User: The target is a DUF7079 domain-containing protein from Erythrobacteraceae.

Target sequence: MLTEAEIDARLPVWTALSDLFLDTELSDAAYRQIASVLRGSGFTPDELRGILEQEVAPAFAANLFSPAGDWAGWTPDSVREVVTASLDRGALCSLSARISRRLLRDHLRTEWLRISPLLEQASGAEPRS

Starting minibinder sequence: SLFERYERERRRLKREYRELEERLEREGVPKEIQDFILRLFKFGFMIFNAIFAILLDIYERNQ

The two are predicted to dock like this:
């Protein structure tokens, strides 16, 4: 169970990562924008990967595997509602698990490979030259 | 890669679903008929996902 303070800290991260589940093909600029939010979050890359895989993906994977979609994005209020509801349900509530798990795994791997190099760029951190 | 082809086709099918949904509404098709047609598309989409999950599994095993 997350506290309100923990939710507030995660909400910008959840909102940015939810864009990875949109039906719009994301531009390079969109990935850089997502990465910019993630770099400013105070979470490490390992923590961000965990948030993606364990908090965001269970809440939004259905958008990938249902033909009804979202192309404009989710508001922070909607993201808070969807992710907290997903966390309260736990792992017991899932789609056709074997098929969805394979496709979701590959989706997450692909998206993380696009995002993770951008988290190490110097713009938001104190990199050593 | 095979997964990149899957993602492109998935996005195309979802755009086609949206366009179909919008056309059915614009043409005034009765709601019950709209729901039936859209359910058929949803079933086909489920099969599409299952086929690609199998193909990706086969491809990975042959690496």
């Amino acid at each position: 169970m997350l506290t309100e303070a923990e939710i507030d800290a995660r909400l910008p991260v959840w909102t940015a990562l939810s864009d990875l589940f949109l039906d719009t093909e994301l531009s390079d600029a969109a990935y850089r924008q997502i990465a910019s939010v993630l770099r400013g979050s105070g979470f490490t890359p390992d923590e961000l990967r965990g948030i993606l895989e364990q908090e965001v993906a269970p809440a939004f994977a259905a958008n990938l595997f249902s033909p009804a979609g979202d192309w404009a994005g989710w508001t922070p209020d909607s993201v808070r509602e969807v992710v907290t509801a997903s966390l309260d349900r736990g792992a017991l509530c899932s789609l056709s698990a074997r098929i969805s798990r394979r496709l979701l795994r590959d989706h997450l791997r692909t998206e993380w490979l696009r995002i993770s190099p951008l988290l190490e760029q110097a713009s938001g951190a104190e990199p050593r030259s | 890669s095979l997964f990149e082809r899957y993602e492109r086709e998935r996005r195309r099918l979802k755009r086609e679903y949206r366009e179909l949904e919008e056309r059915l509404e614009r043409e005034g098709v009765p709601k019950e008929i709209q729901d039936f047609i859209l359910r058929l598309f949803k079933f086909g989409f489920m099969i599409f996902n299952a086929i690609f999950a199998i193909l990706l599994d086969i491809y990975e095993r042959n690496q």

All structures and binding outcomes here come from computation rather than measurement.

What does Y6K+N49L do to the binder?

Model: The predicted effect is strongly negative. Binder Tyr6 on helix 1 and Asn49 on helix 2 both rest against target Leu103, and the variant has no reliable docked position. Trading an aromatic ring for a charged lysine may suit that greasy surface poorly, though Leu49 could also be responsible. The starting design remains the parent, the best design so far.

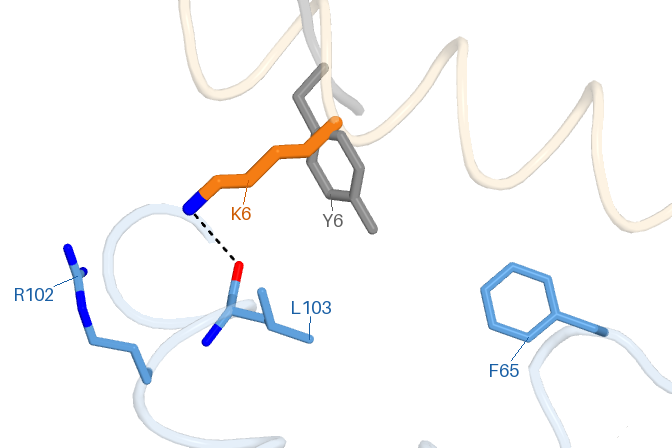
Y6K near target Phe65, Arg102 and Leu103, with the old side chain gray, the new one orange and target residues blue. Each close-up shows one of several predicted models, with close polar atoms joined by dashes; only those that persist from model to model count as bonds in the text.

User: What about E7Q+K42A?

Model: Predicted affinity rises, and this becomes the parent. On helix 1, binder Glu7 hydrogen-bonds to target His107 but lies near the like charge of Glu111. Neutral Gln7 only grazes those residues and Thr110, so relief of repulsion is a plausible gain. On helix 2, Ala42 meets target Pro67 as the lysine does. The round cannot separate the two substitutions.

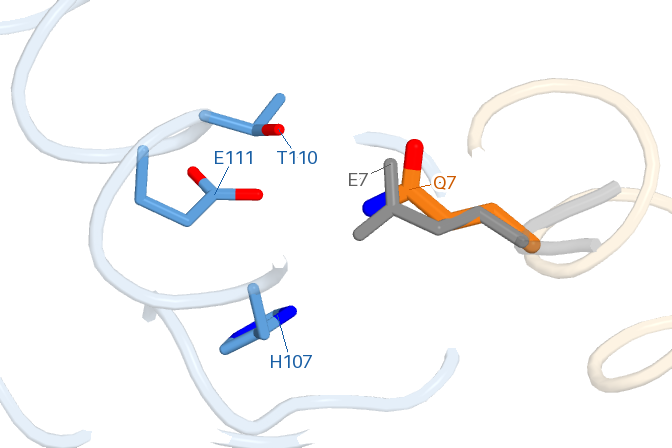
E7Q beside target His107, Thr110 and Glu111.

User: And R11Y+K14Y?

Model: This pair on helix 1 is computed to be favorable and is carried forward. Binder Arg11 lies against target Asp23 and Glu25, while Tyr11 covers Thr24 and Glu25. Binder Lys14 forms a salt bridge with target Asp23 and hydrogen-bonds to the backbone of Asn63 and Ser66. Tyr14 instead hydrogen-bonds to Asp23 and the Leu64 backbone, still leaning on Asp23 and Pro67.

Elsewhere, binder Gln7 gains hydrogen bonds to target His107 and Glu111, and binder Arg18 gains one to the target's Asp23 backbone, while binder Arg10 eases away from target Leu64. These acidic and proline-bearing loops appear to welcome a broad ring with a hydroxyl, even at the cost of a salt bridge.

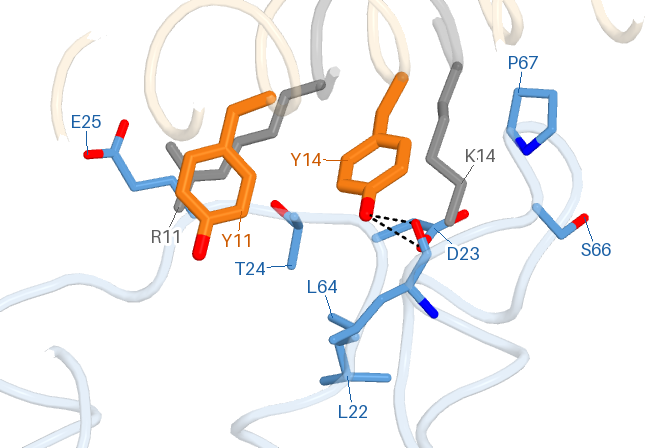
R11Y and K14Y among target Asp23, Thr24, Glu25, Leu64 and Pro67.

User: How does A50L+A53M fare?

Model: It is predicted to be highly deleterious, so the parent stays. On helix 2, binder Ala50 brushes target Ile99, and Ala53 nestles against Ile99 and Leu103. No dependable complex emerges with the larger residues. They match the patch in hydrophobicity, but may hold the helices too far apart.

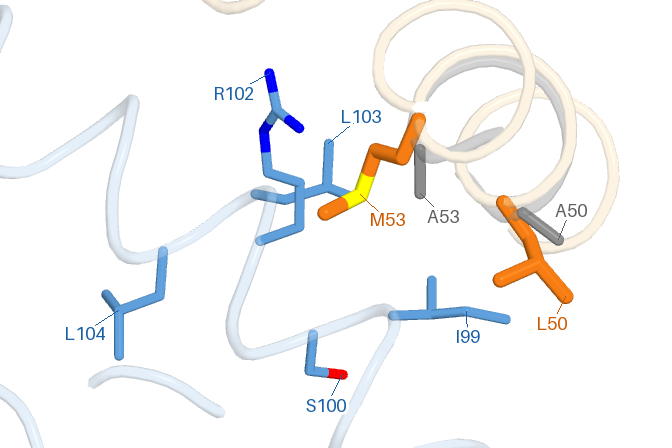
A50L and A53M near target Ile99, Arg102 and Leu103.

User: What happens with E32R+A50I?

Model: Predicted affinity falls sharply, and neither is kept. Binder Glu32, on helix 2, has no lasting contact with the target, while Ala50 just reaches target Ile99. The variant's placement is uncertain. A branched isoleucine could crowd that spot, but the charge reversal may matter too.

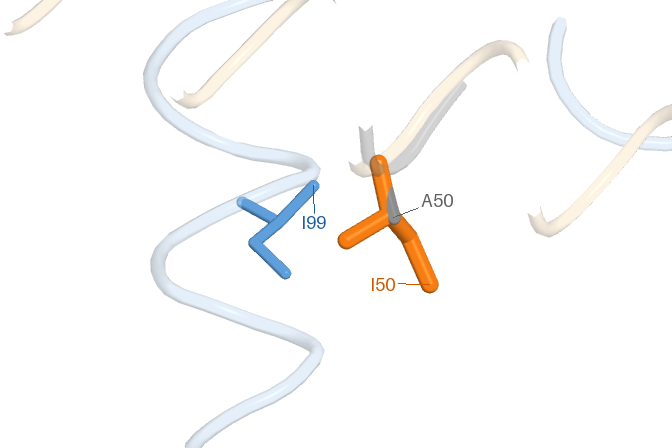
A50I next to target Ile99.

User: And Y17L+A50E+L56H?

Model: The combination is computed to be very unfavorable and is dropped. In the parent, binder Tyr17 lies over target Pro67 and Ala68, Ala50 borders target Ile99, and Leu56 has a backbone hydrogen bond with target Arg102. The variant finds no convincing fit. Losing a ring against proline and putting a charge beside isoleucine are both plausible costs.

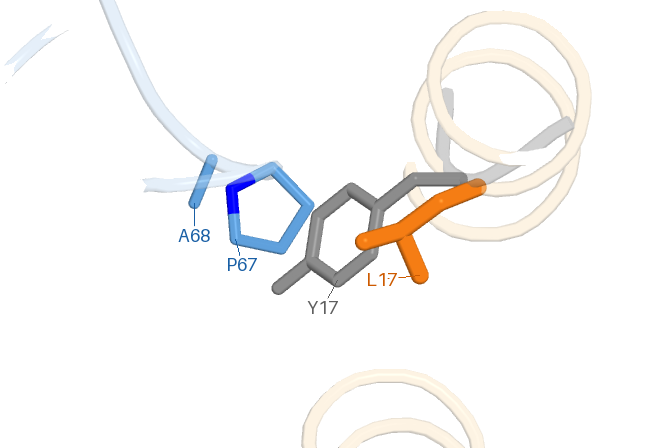
Y17L beside target Pro67 and Ala68.

User: What does Y11R+Y14K+A42E give?

Model: The predicted effect is negative, and the parent holds. Binder Arg11 touches target Glu25 but misses the Thr24 contact of Tyr11. Lys14 restores the salt bridge to target Asp23 and bonds to the backbone of Asn63, Ser66 and Ala68 rather than Leu64. Glu42, like the alanine, meets target Pro67.

Binder Arg10 and Ala50 settle closer to target Leu64 and Ile99, respectively, but binder Gln7 and Arg18 lose their hydrogen bonds. This largely reverses round 3 and supports the tyrosine pair, although Glu42 may contribute.

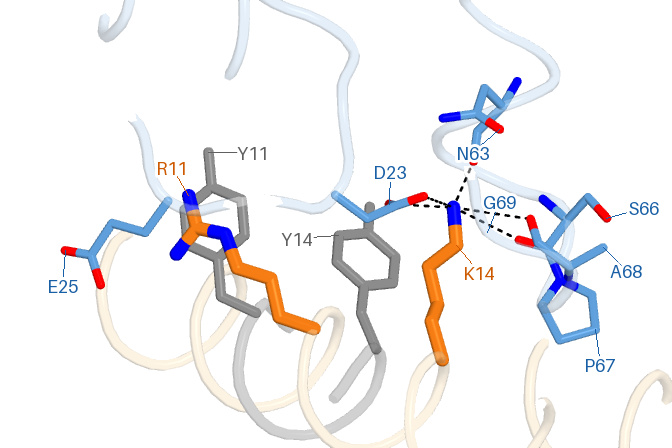
Y11R and Y14K among target Asp23, Glu25, Asn63, Ser66 and Pro67.

User: What about E21R+D35N?

Model: Predicted affinity falls steeply, leaving the parent in place. Neither binder Glu21 on helix 1 nor Asp35 on helix 2 consistently touches the target, yet the variant cannot be placed reliably. The contacts do not explain this.

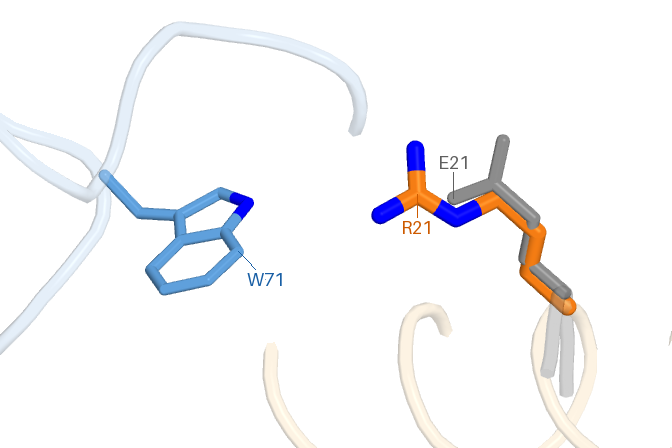
E21R near target Trp71.

User: How about A50I+N62R?

Model: This is predicted to be strongly deleterious and is set aside. Binder Asn62, near the end of helix 2, has no stable target contact, and the variant's docking is unresolved. Ile50 again replaces the alanine by target Ile99, now with a different partner substitution, which strengthens the suspicion that room there is limited.

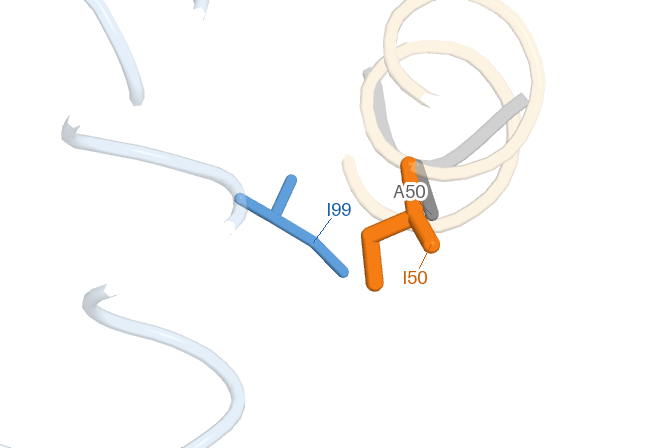
A50I alongside target Ile99.

User: And Y11R+A53I?

Model: The pair is computed to be highly unfavorable and is not retained. It removes the binder ring lying on target Thr24 and Glu25 and enlarges the alanine facing target Ile99 and Leu103. No clear binding mode remains. Arg11 allows a modelled complex in round 7, albeit alongside Lys14, so crowding by Ile53 is the likelier culprit.

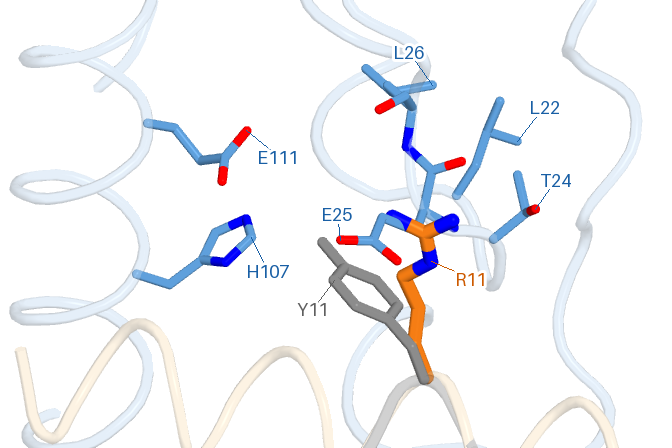
Y11R near target Thr24, Glu25, His107 and Glu111.

User: What does R10G+Y11F do?

Model: Its predicted effect is very negative, so the parent is unchanged. Binder Arg10 lightly touches target Leu64 and His107, and Tyr11 rests on target Thr24 and Glu25. The variant has no trustworthy placement. Glycine could loosen helix 1, while phenylalanine lacks a hydroxyl that may suit these polar surroundings.

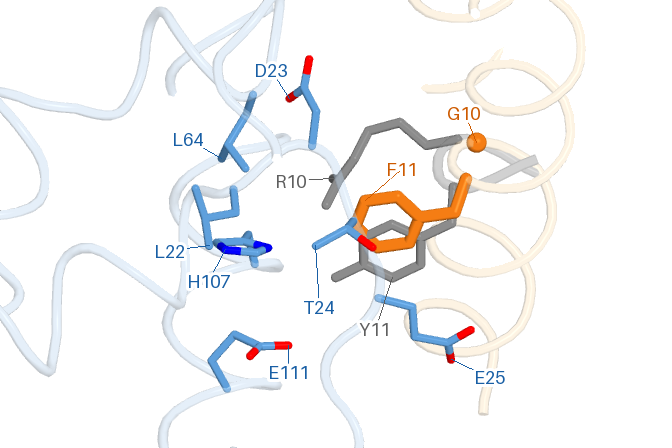
R10G and Y11F near target Thr24, Glu25, Leu64 and His107.

User: What about F3I+Y11K+R18L?

Model: Predicted affinity falls a long way, and none is kept. These span helix 1, where binder Phe3 sits against target Asp106, His107 and Thr110, Tyr11 covers target Thr24 and Glu25, and Arg18 lies along target Trp71 while bonding to the Asp23 backbone. The variant's complex is ill-defined. Leucine cannot make that side-chain hydrogen bond and both rings are gone, so the cost may be shared.

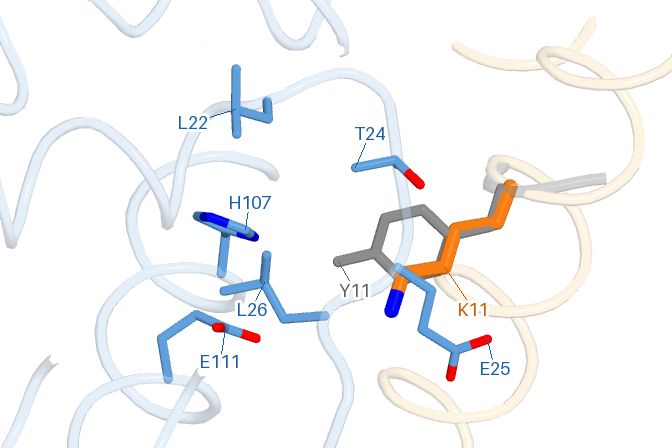
Y11K near target Thr24, Glu25 and Glu111.

User: And Q7E+Y11R?

Model: This is computed to be strongly unfavorable and is discarded. Binder Gln7 hydrogen-bonds to target His107 and Glu111, so glutamate would bring back the like-charge pairing just as Tyr11's cover of target Thr24 is removed. No credible arrangement is found. The starting design does dock with both Glu7 and Arg11, so their effect seems to depend on the other residues, perhaps Tyr14.

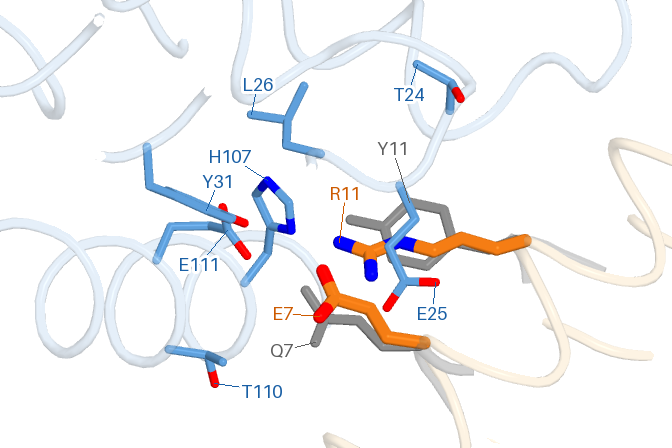
Q7E and Y11R near target Thr24, Glu25, His107 and Glu111.

User: How does Y14W+Y17M+R18Q fare?

Model: It is predicted to be severely deleterious, and the parent stands. Binder Tyr14 bonds to target Asp23 and the Leu64 backbone, Tyr17 covers target Pro67 and Ala68, and Arg18 reaches target Trp71 and the Asp23 backbone. The variant does not dock convincingly. Tryptophan is bulkier and lacks the hydroxyl, methionine has no ring, and glutamine is shorter and uncharged, so any of them could weaken the hold on these loops.

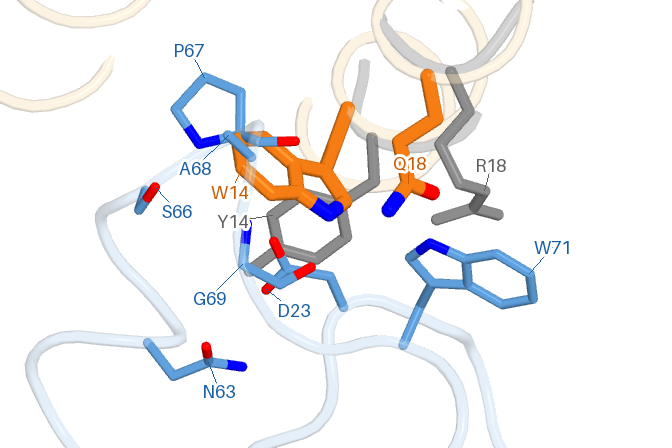
Y14W and R18Q among target Asp23, Pro67, Ala68 and Trp71.

User: What happens with E21R+M46K+I58E?

Model: The trio is predicted to be beneficial and becomes the parent. Binder Arg21 now skims target Trp71, which Glu21 does not steadily reach. Positions 46 and 58 on helix 2 have no persistent target contact before or after. Arginine can interact well with an aromatic face, but the touch is light and E21R also appears in the unfavorable round 8. The contacts leave the gain largely unexplained.

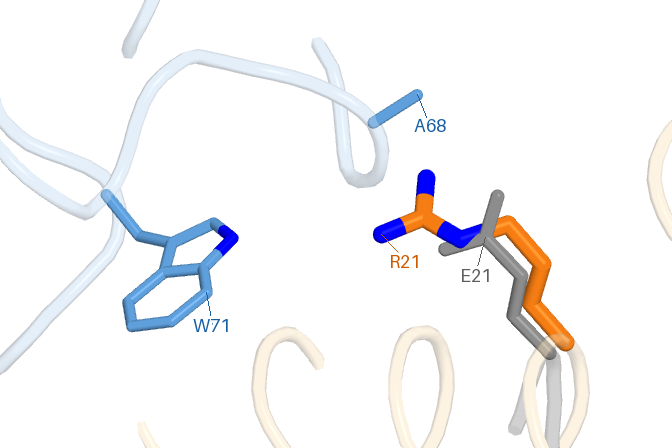
E21R near target Ala68 and Trp71.

User: What about R10Q+Y11F?

Model: Predicted affinity falls heavily, and both are dropped. Binder Arg10 grazes target Leu64 and His107, Tyr11 lies on target Thr24 and Glu25, and the variant's position is uncertain. Glutamine suits a helix, so glycine's flexibility cannot explain both this and round 11. The missing arginine, the missing hydroxyl or both may be responsible.

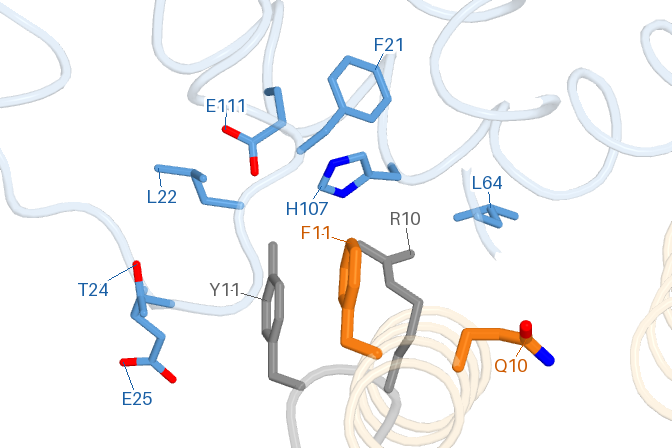
R10Q and Y11F near target Thr24, Glu25, Leu64 and His107.

User: And F3N+A42I?

Model: The predicted effect is strongly negative, so the parent remains. Binder Phe3 spreads across target Asp106, His107 and Thr110, while Ala42 now only brushes target Pro67. No reliable complex results. Small, polar asparagine probably cannot replace the ring's surface, though branched Ile42 might also fit poorly.

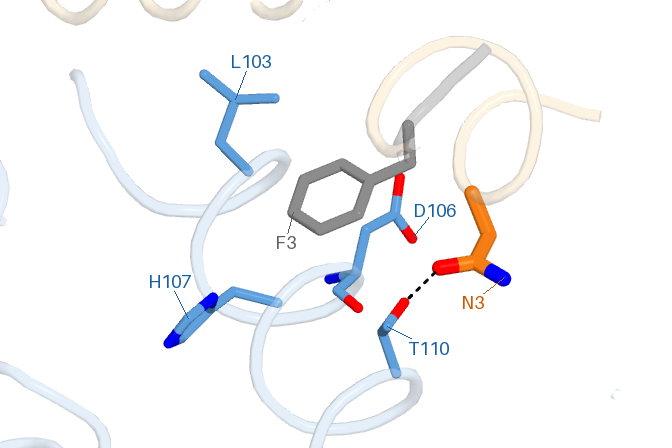
F3N beside target Asp106, His107 and Thr110.

User: What does F3N+E4Q+A53L do?

Model: It is computed to be very unfavorable and is not carried forward. Binder Phe3 again gives up its ring by target His107, Glu4 has only a faint contact with target Thr110, and Ala53 grows beside target Ile99 and Leu103. The variant lacks a well-defined fit. This agrees with a need for a ring at 3 and a small residue at 53, without isolating either.

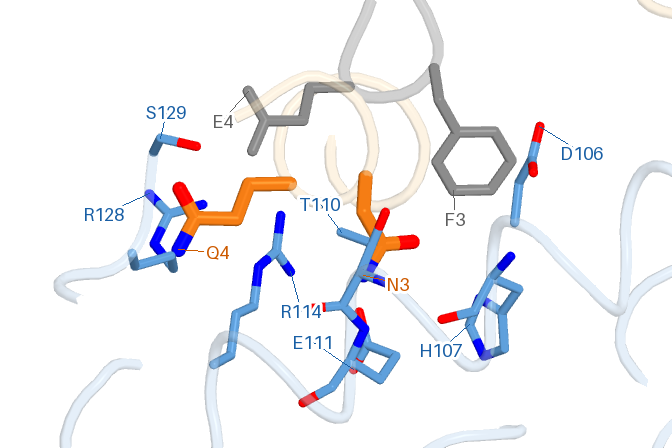
F3N and E4Q near target Asp106, His107, Thr110 and Arg114.

User: Which design is best overall?

Model: The round 15 design, carrying E7Q+R11Y+K14Y+E21R+K42A+M46K+I58E. Its predicted binding is far better than the starting design's, and its interface is modelled with confidence.

Final sequence: SLFERYQRERYRLYREYRELRERLEREGVPKEIQDFILRLFAFGFKIFNAIFAILLDEYERNQ

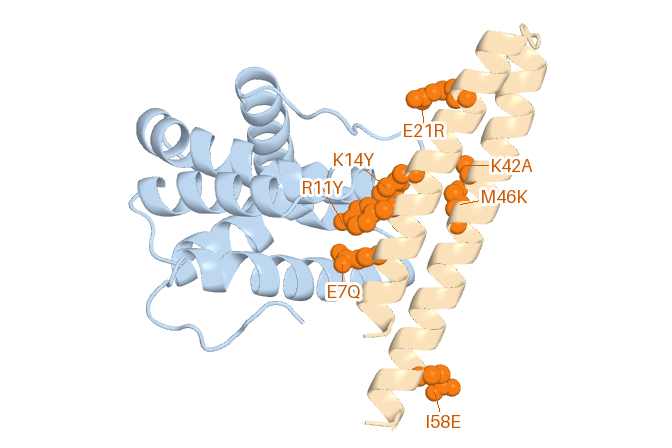
The final complex, with the target pale blue, the binder pale orange and side chains that differ from the start as orange spheres.

User: What does this target want from a binder?

Model: On helix 1, the predictions favor aromatic rings: Phe3 against target Asp106, His107 and Thr110, Tyr6 against Leu103, Tyr11 over Thr24 and Glu25, and Tyr17 over Pro67 and Ala68. Binder Tyr14 combines ring contact with hydrogen bonds to target Asp23 and the Leu64 backbone. Neutral Gln7 bonds to target His107, Glu111 and Arg114, and long, basic Arg18 links target Trp71 with the Asp23 backbone.

On helix 2, the favored design sets Phe41 and Phe45 against target Pro67, with Phe45 also reaching Phe65 and Ser66. Binder Asn49 meets target Leu103, and small Ala50 and Ala53 face the Ile99 and Leu103 patch. Acidic Asp57 and Glu60 pair with target Arg102, and Glu60 also with Arg105. Positions 41, 45, 57 and 60 are never varied, so their roles rest on the modelled structure alone.

The predictions argue against enlarging binder positions 50 and 53, putting an acid at 7 near target Glu111, and replacing Arg10 or the interface rings of helix 1. Since every round combines substitutions, each of these preferences is an inference.